Substitutions in a nanobody designed against ClpS

The target was the ATP-dependent Clp protease adapter protein ClpS from Escherichia coli.

Target sequence: MGKTNDWLDFDQLAEEKVRDALKPPSMYKVILVNDDYTPMEFVIDVLQKFFSYDVERATQLMLAVHYQGKAICGVFTAEVAETKVAMVNKYARENEHPLLCTLEKA

Starting nanobody, numbered sequentially along the chain: QVQLVETGGGLVQPGGSLRLSCTASGFTSGRYLSNWVRQAPGKGLEWLSGIDDDLGFTYYADSVKGRFTISRDNAKNTLYLQMNSLQPDDTAVYFCAKGTFGRFGPPRGGGGLDYWGQGTQVTVSS

In silico complex, binder last:
């Protein structure tokens, strides 16, 4: 029995749960940005590996970035989006490509 | 031998429409991107539109989005550009061009486009 005064802890916990229920989760767009040096095939690999696109959808999205400068790869909660961005950028640098993945609030 | 031949250029009044064609021959198997590019007198090359020859997804420059439509007839190995609501500043030589998959950057100034047609003149004038 590590806790004292449980009825006070319960009131504080209930108020915190109500406040948390009133805060909608922030959603973030994960975005790939075009560059002149990354191979197209590598971008397709990234989209399949980290965003679970099949080859046709990954190709479509890669070409959207190629022609239009940037495109949204997906929309996630802040924590998931940050993880996706970090993993993509790390993978790109490990393969010596300047491919940039960013996020912005949806 | 690899060849791209544009047809369908000409003189048209402002607000008019024109359809360009580009017939391809001699290309080997592979993944190609087909594109339309134009060059106005005394100006640089301006990329207008691209299509994935295999998958058919289409892409447009903002300057022509909504007015121009790229399409392809695979049976005839022919690329089309339907141009509507033409204005005098659309006056240019129009080229079809093909590129292969390569580096990620856009086809700026014609870079990344390996094969070109001879071009066809489009003139929009009263």
């Amino acid at each position: 029995m590590g806790k004292t005064n449980d009825w006070l802890d319960f009131d504080q916990l209930a108020e915190e749960k109500v406040r948390d229920a009133l805060k909608p989760p922030s959603m973030y767009k994960v975005i790939l940005v075009n560059d002149d040096y990354t191979p197209m095939e590598f971008v397709i690999d990234v989209l399949q590996k980290f965003f679970s696109y099949d080859v046709e959808r990954a190709t479509q999205l890669m070409l959207a970035v190629h022609y239009q400068g940037k495109a949204i790869c997906g929309v996630f909660t802040a924590e998931v989006a940050e993880t996706k961005v970090a993993m993509v950028n790390k993978y790109a640098r490990e393969n010596e490509h300047p491919l940039l993945c960013t996020l912005e609030k949806a | 031998q690899v060849q791209l031949v544009e047809t369908g250029g000409g003189l048209v009044q402002p607000g008019g429409s024109l359809r360009l064609s580009c017939t391809a021959s001699g290309f080997t198997s592979g993944r190609y991107l087909s594109n339309w590019v134009r060059q106005a007198p005394g100006k640089g090359l301006e990329w207008l539109s691209g299509i994935d020859d295999d998958l058919g997804f289409t892409y447009y420059a903002d300057s022509v989005k909504g007015r121009f439509t790229i399409s392809r007839d695979n049976a005839k190995n022919t690329l089309y550009l339907q141009m509507n609501s033409l204005q005098p500043d659309d006056t240019a030589v129009y080229f079809c061009a093909k590129g292969t998959f390569g580096r990620f950057g856009p086809p700026r100034g014609g870079g990344g486009l390996d094969y070109w047609g001879q071009g066809t003149q489009v003139t929009v004038s009263s």

Nothing was measured in a laboratory, and all structures and effects on binding were a model's predictions.

The first variant put asparagine in place of Phe104 in the nanobody's CDR3 loop, and the model rated it less likely to bind than the starting design, which served as the template. Phenylalanine had nestled among target residues including Val43, Met62, Val65 and His66. Asparagine instead hydrogen-bonded to the target's Asn34 and His66 and to the backbone of Asp35 and Thr38. These bonds probably could not make up for vacating a largely hydrophobic pocket. Phe104 stayed.

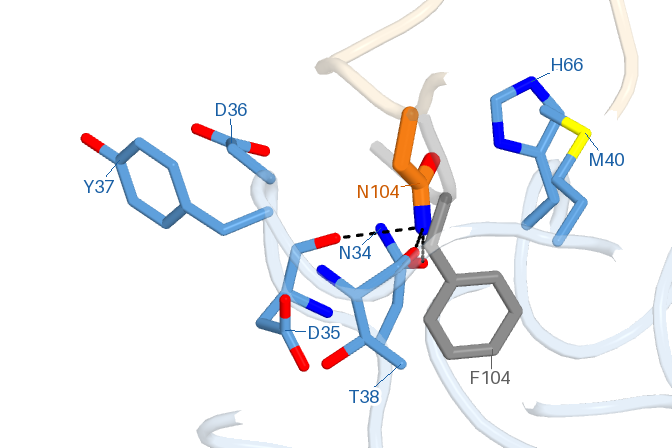
Asparagine (orange) in place of Phe104 (gray), with target residues including Asn34, Thr38 and His66 in blue. The close-ups each come from a single predicted structure, whose polar contacts are dashed; a bond that most other predictions lack is treated as absent in the text.

Histidine in place of Gly105, together with leucine in place of Pro106, left the predicted chance of binding about the same. In this stretch of CDR3, histidine traded glycine's backbone hydrogen bond with target Asp35 for a bond to Asp36 and kept the backbone bond to His66. Leucine rested against target Asn34, which proline had only grazed. The rearranged contacts brought no net advantage, and neither substitution was kept.

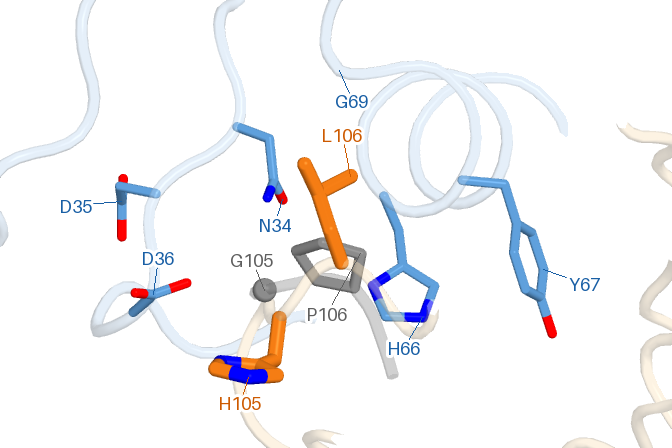
Histidine and leucine in place of Gly105 and Pro106, with target Asn34, Asp35, Asp36 and His66.

With threonine in place of Gly102, also in CDR3, the nanobody was modelled as about equally likely to bind. Both residues made the same backbone-to-backbone hydrogen bond with target Met40. Such a bond needs no particular side chain, and threonine's found no partner, which may explain the indifference. The template was unchanged.

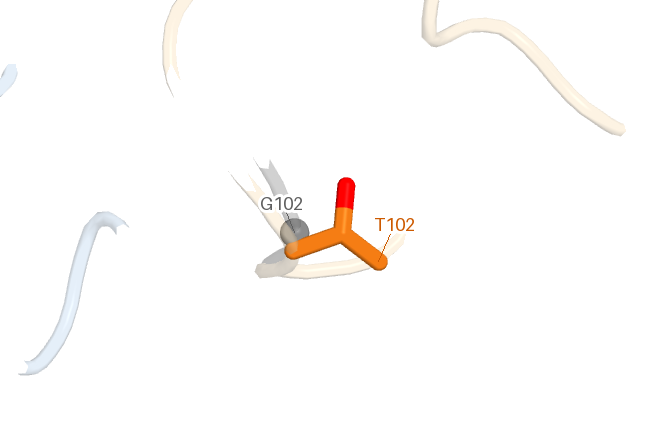
Threonine in place of Gly102, with no target residue near enough to be drawn.

Glutamine in place of Phe104 made binding less likely, by the model. The new side chain lay against target Tyr37 and Pro39, away from the hydrophobic residues that had surrounded the ring. The loop also lost the backbone bonds from its Gly102 to target Met40 and from its Gly105 to target Asp35. As with asparagine, a polar amide seemed a poor match for the pocket, and the variant was dropped.

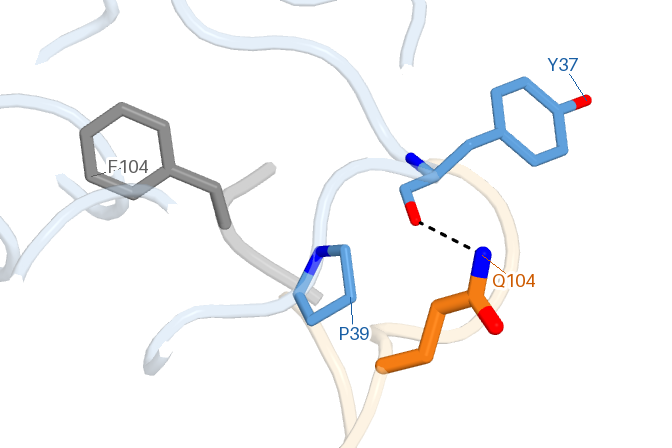
Glutamine in place of Phe104 beside target Tyr37 and Pro39, with the old binder laid onto the new pose.

The next variant combined asparagine in place of Phe57, in CDR2, with tyrosine in place of Gly105. Its computed likelihood of binding was about level with the template's. The nanobody, however, sat differently on ClpS. Phe57 had touched target Gln60, whereas Asn57 met Ala71 and Ile72. Gly105 had bonded to target Asp35 and His66, whereas Tyr105 lay against Leu63, Tyr67 and Gln68. Because the pose changed, the result said little about either substitution in the original arrangement, and neither was carried forward.

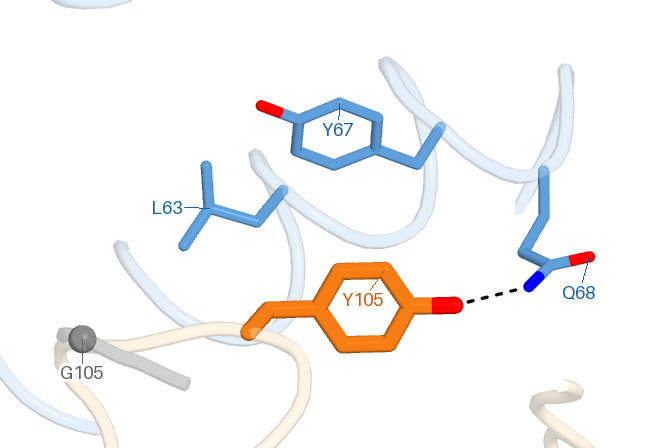
Tyrosine in place of Gly105 beside target Leu63, Tyr67 and Gln68, with the old binder overlaid on the new pose.

Arginine in place of Pro107 and glutamine in place of Arg108 gave a design that the model found more likely to bind. At CDR3 position 107, proline had leaned on target Tyr67, and the longer arginine extended that contact to Gln68 and Gly69. Position 108 gave up its salt bridge with target Asp36, and glutamine had no consistent partner in this structure. The salt bridge was apparently dispensable, but neither substitution could be credited alone. Both entered the template.

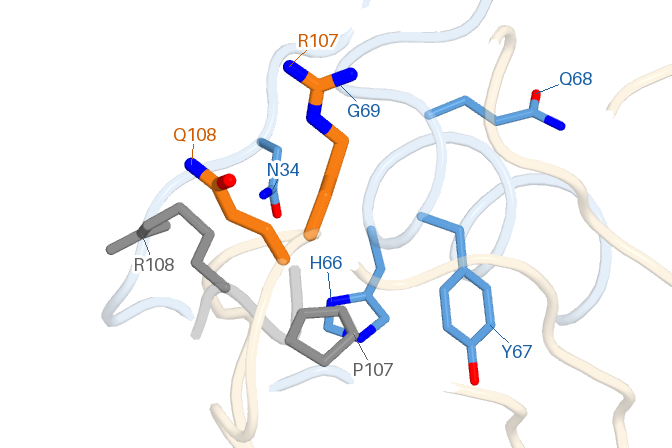
Arginine and glutamine in place of Pro107 and Arg108 near target Tyr67, Gln68 and Gly69, with the old binder laid onto the new pose.

Methionine in place of Phe104 raised the predicted likelihood of binding. It preserved the ring's contacts with target Val43, Met62, Val65 and His66, as well as the backbone bond to Thr38, while its other packing shifted from Asn34 and Asp35 to Thr38 and Met40. Methionine is nonpolar like phenylalanine but flexible, so it may have followed the pocket's shape more closely. The contrast with glutamine, which is similar in length, suggested that hydrophobicity mattered here. Met104 was adopted.

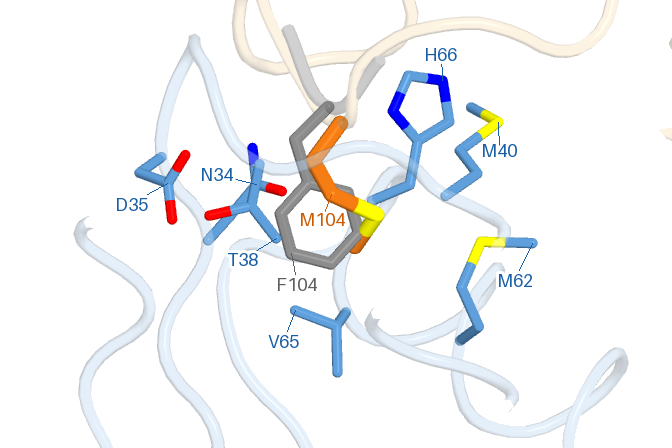
Methionine in place of Phe104, with target Thr38, Met40, Met62, Val65 and His66.

Leucine in place of Met104, paired with proline in place of Gly109, made little difference to how likely the model considered binding. Leucine occupied much the same pocket, touching target Val43, Met62, Val65 and His66, consistent with a site that accepted more than one aliphatic side chain. Further along CDR3, position 109 made no lasting target contact as either residue. The template retained Met104 and Gly109.

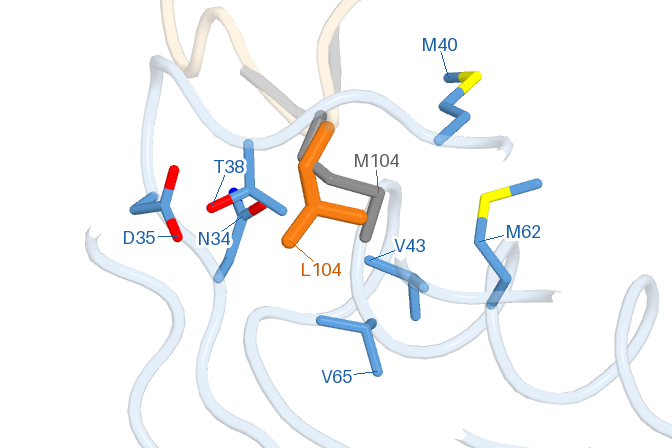
Leucine in place of Met104, with target Thr38, Val43, Met62 and Val65.

A variant with glutamate in place of Gly99, at the start of CDR3, was slightly more likely to bind, by the model. Glycine had offered the target no stable contact, while glutamate reached its His66 and formed a hydrogen bond. A carboxylate is a good acceptor for a histidine ring's NH, so this added bond plausibly supplied the small gain. Glu99 joined the template.

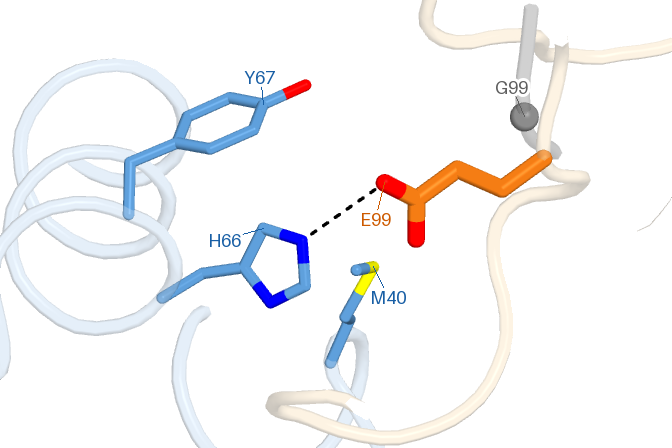
Glutamate in place of Gly99, with target Met40, His66 and Tyr67.

Serine in place of Pro106 produced a nanobody predicted to be more likely to bind. Proline had only brushed target Asp36, and serine made similarly faint contact with Asn34, Asp36 and His66, so the contacts did not explain the gain. Removing proline's ring frees the backbone and restores an amide hydrogen, which might have helped the loop settle. Ser106 was carried forward.

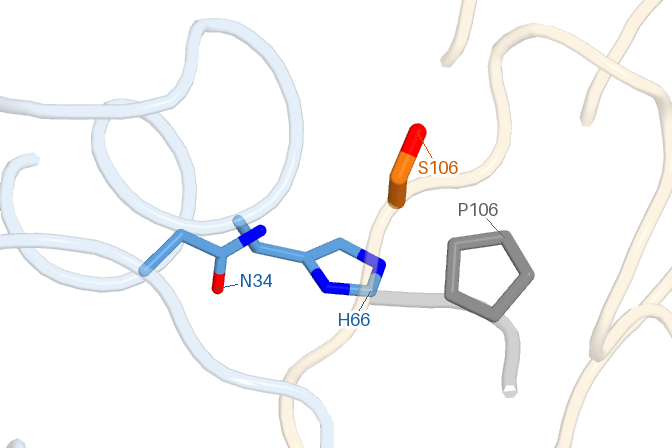
Serine in place of Pro106 near target Asn34 and His66, with the old binder superimposed on the new pose.

When isoleucine stood in place of Tyr59 in CDR2, the modelled prospect of binding hardly moved. Tyrosine had hydrogen-bonded to the backbone of target Gln60 and lain along Leu63, Ala64 and Tyr67 on the same helix. Isoleucine lost that bond and touched Ala64, Tyr67 and Gln68. Elsewhere, the nanobody's Asp52 and Leu55 lost their packing, while its Tyr60 and Glu99 gained hydrogen bonds. Losses and gains may have cancelled, and Tyr59 remained.

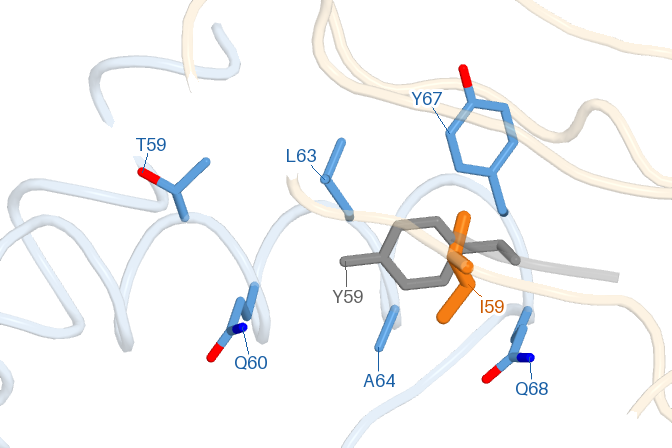
Isoleucine in place of Tyr59, with target Gln60, Leu63, Ala64, Tyr67 and Gln68.

Phenylalanine in place of Leu113, near the end of CDR3, made the design more likely to bind in the model's estimate. Neither residue was in steady touch with ClpS, although the nanobody's Arg107 picked up contact with target Tyr67. The larger ring may have supported the loop from within the nanobody, an indirect effect that the contacts could not establish. Phe113 became part of the template.

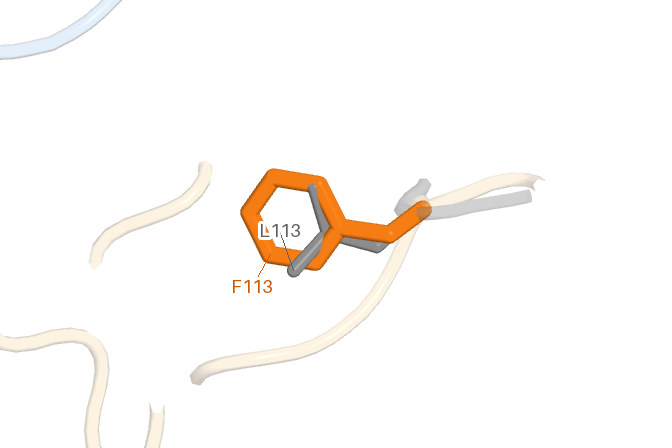
Phenylalanine in place of Leu113, with no target residue close enough to appear.

With asparagine in place of Glu99, binding was predicted to be less likely. The hydrogen bond to target His66 disappeared without a replacement, as did a bond from the backbone of the nanobody's Ser106 to target Asp36. Asparagine is shorter than glutamate and uncharged. Since glycine had also failed to engage His66, the position seemed to reward glutamate's reach, its charge, or both. Glu99 was retained.

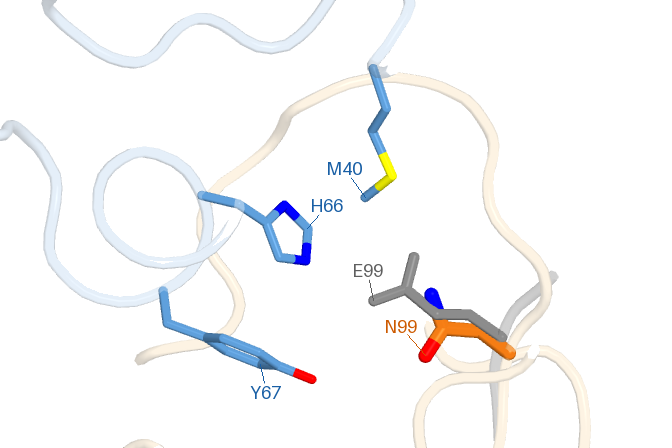
Asparagine in place of Glu99, with target Met40, His66 and Tyr67.

Proline in place of Arg107 restored the starting residue there, and the model judged the variant about as likely to bind as the template. Both residues lay against target His66 and Tyr67. The nanobody's Met104 gained a backbone bond to target His66, while its Ser106 lost one to Asp36. Arginine thus seemed unnecessary in this setting. That hinted that the earlier paired gain owed something to position 108, although the loop had changed too much since then to be sure. The template kept Arg107.

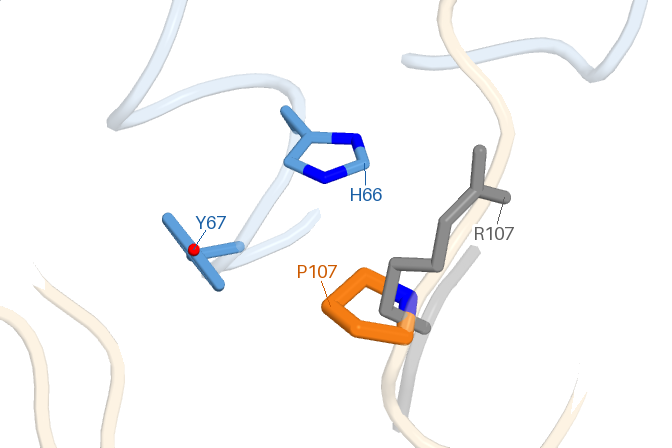
Proline in place of Arg107, with target His66 and Tyr67.

The best design overall carried Glu99, Met104, Ser106, Arg107, Gln108 and Phe113, all in CDR3. By the model, it was far more likely to bind than the starting nanobody, and its interface was predicted with confidence.

Final sequence: QVQLVETGGGLVQPGGSLRLSCTASGFTSGRYLSNWVRQAPGKGLEWLSGIDDDLGFTYYADSVKGRFTISRDNAKNTLYLQMNSLQPDDTAVYFCAKETFGRMGSRQGGGGFDYWGQGTQVTVSS

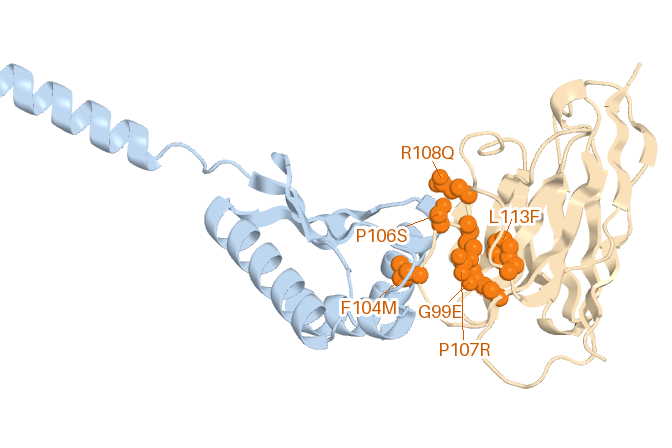
The whole final complex, with ClpS in pale blue, the nanobody in pale orange and the side chains that differ from the start as orange spheres.

The predictions favored a binder that filled the ClpS pocket lined by Met40, Val43, Met62, Val65 and His66 with a nonpolar side chain at position 104. Methionine did better than phenylalanine, and leucine, tried only alongside another substitution, was comparable to methionine. Around that anchor, the backbone of binder residues 102 to 106 hydrogen-bonded to the target stretch from Asp35 to Met40, while binder Phe101 covered target Met40, Ile44 and Met62. The binder's Leu33, Trp47, Leu55, Phe57 and Tyr59 presented aliphatic and aromatic surfaces to the target helix from Glu56 to Tyr67, though most of these were never varied.

The model also preferred a long, acidic side chain at binder position 99 to reach target His66, serine over proline at 106, and phenylalanine over leucine at 113, the latter two for uncertain reasons. Position 107 accepted arginine or proline, and a salt bridge from 108 was not required. The choices to avoid, on these predictions, were a polar amide at 104 and a short, neutral residue at 99.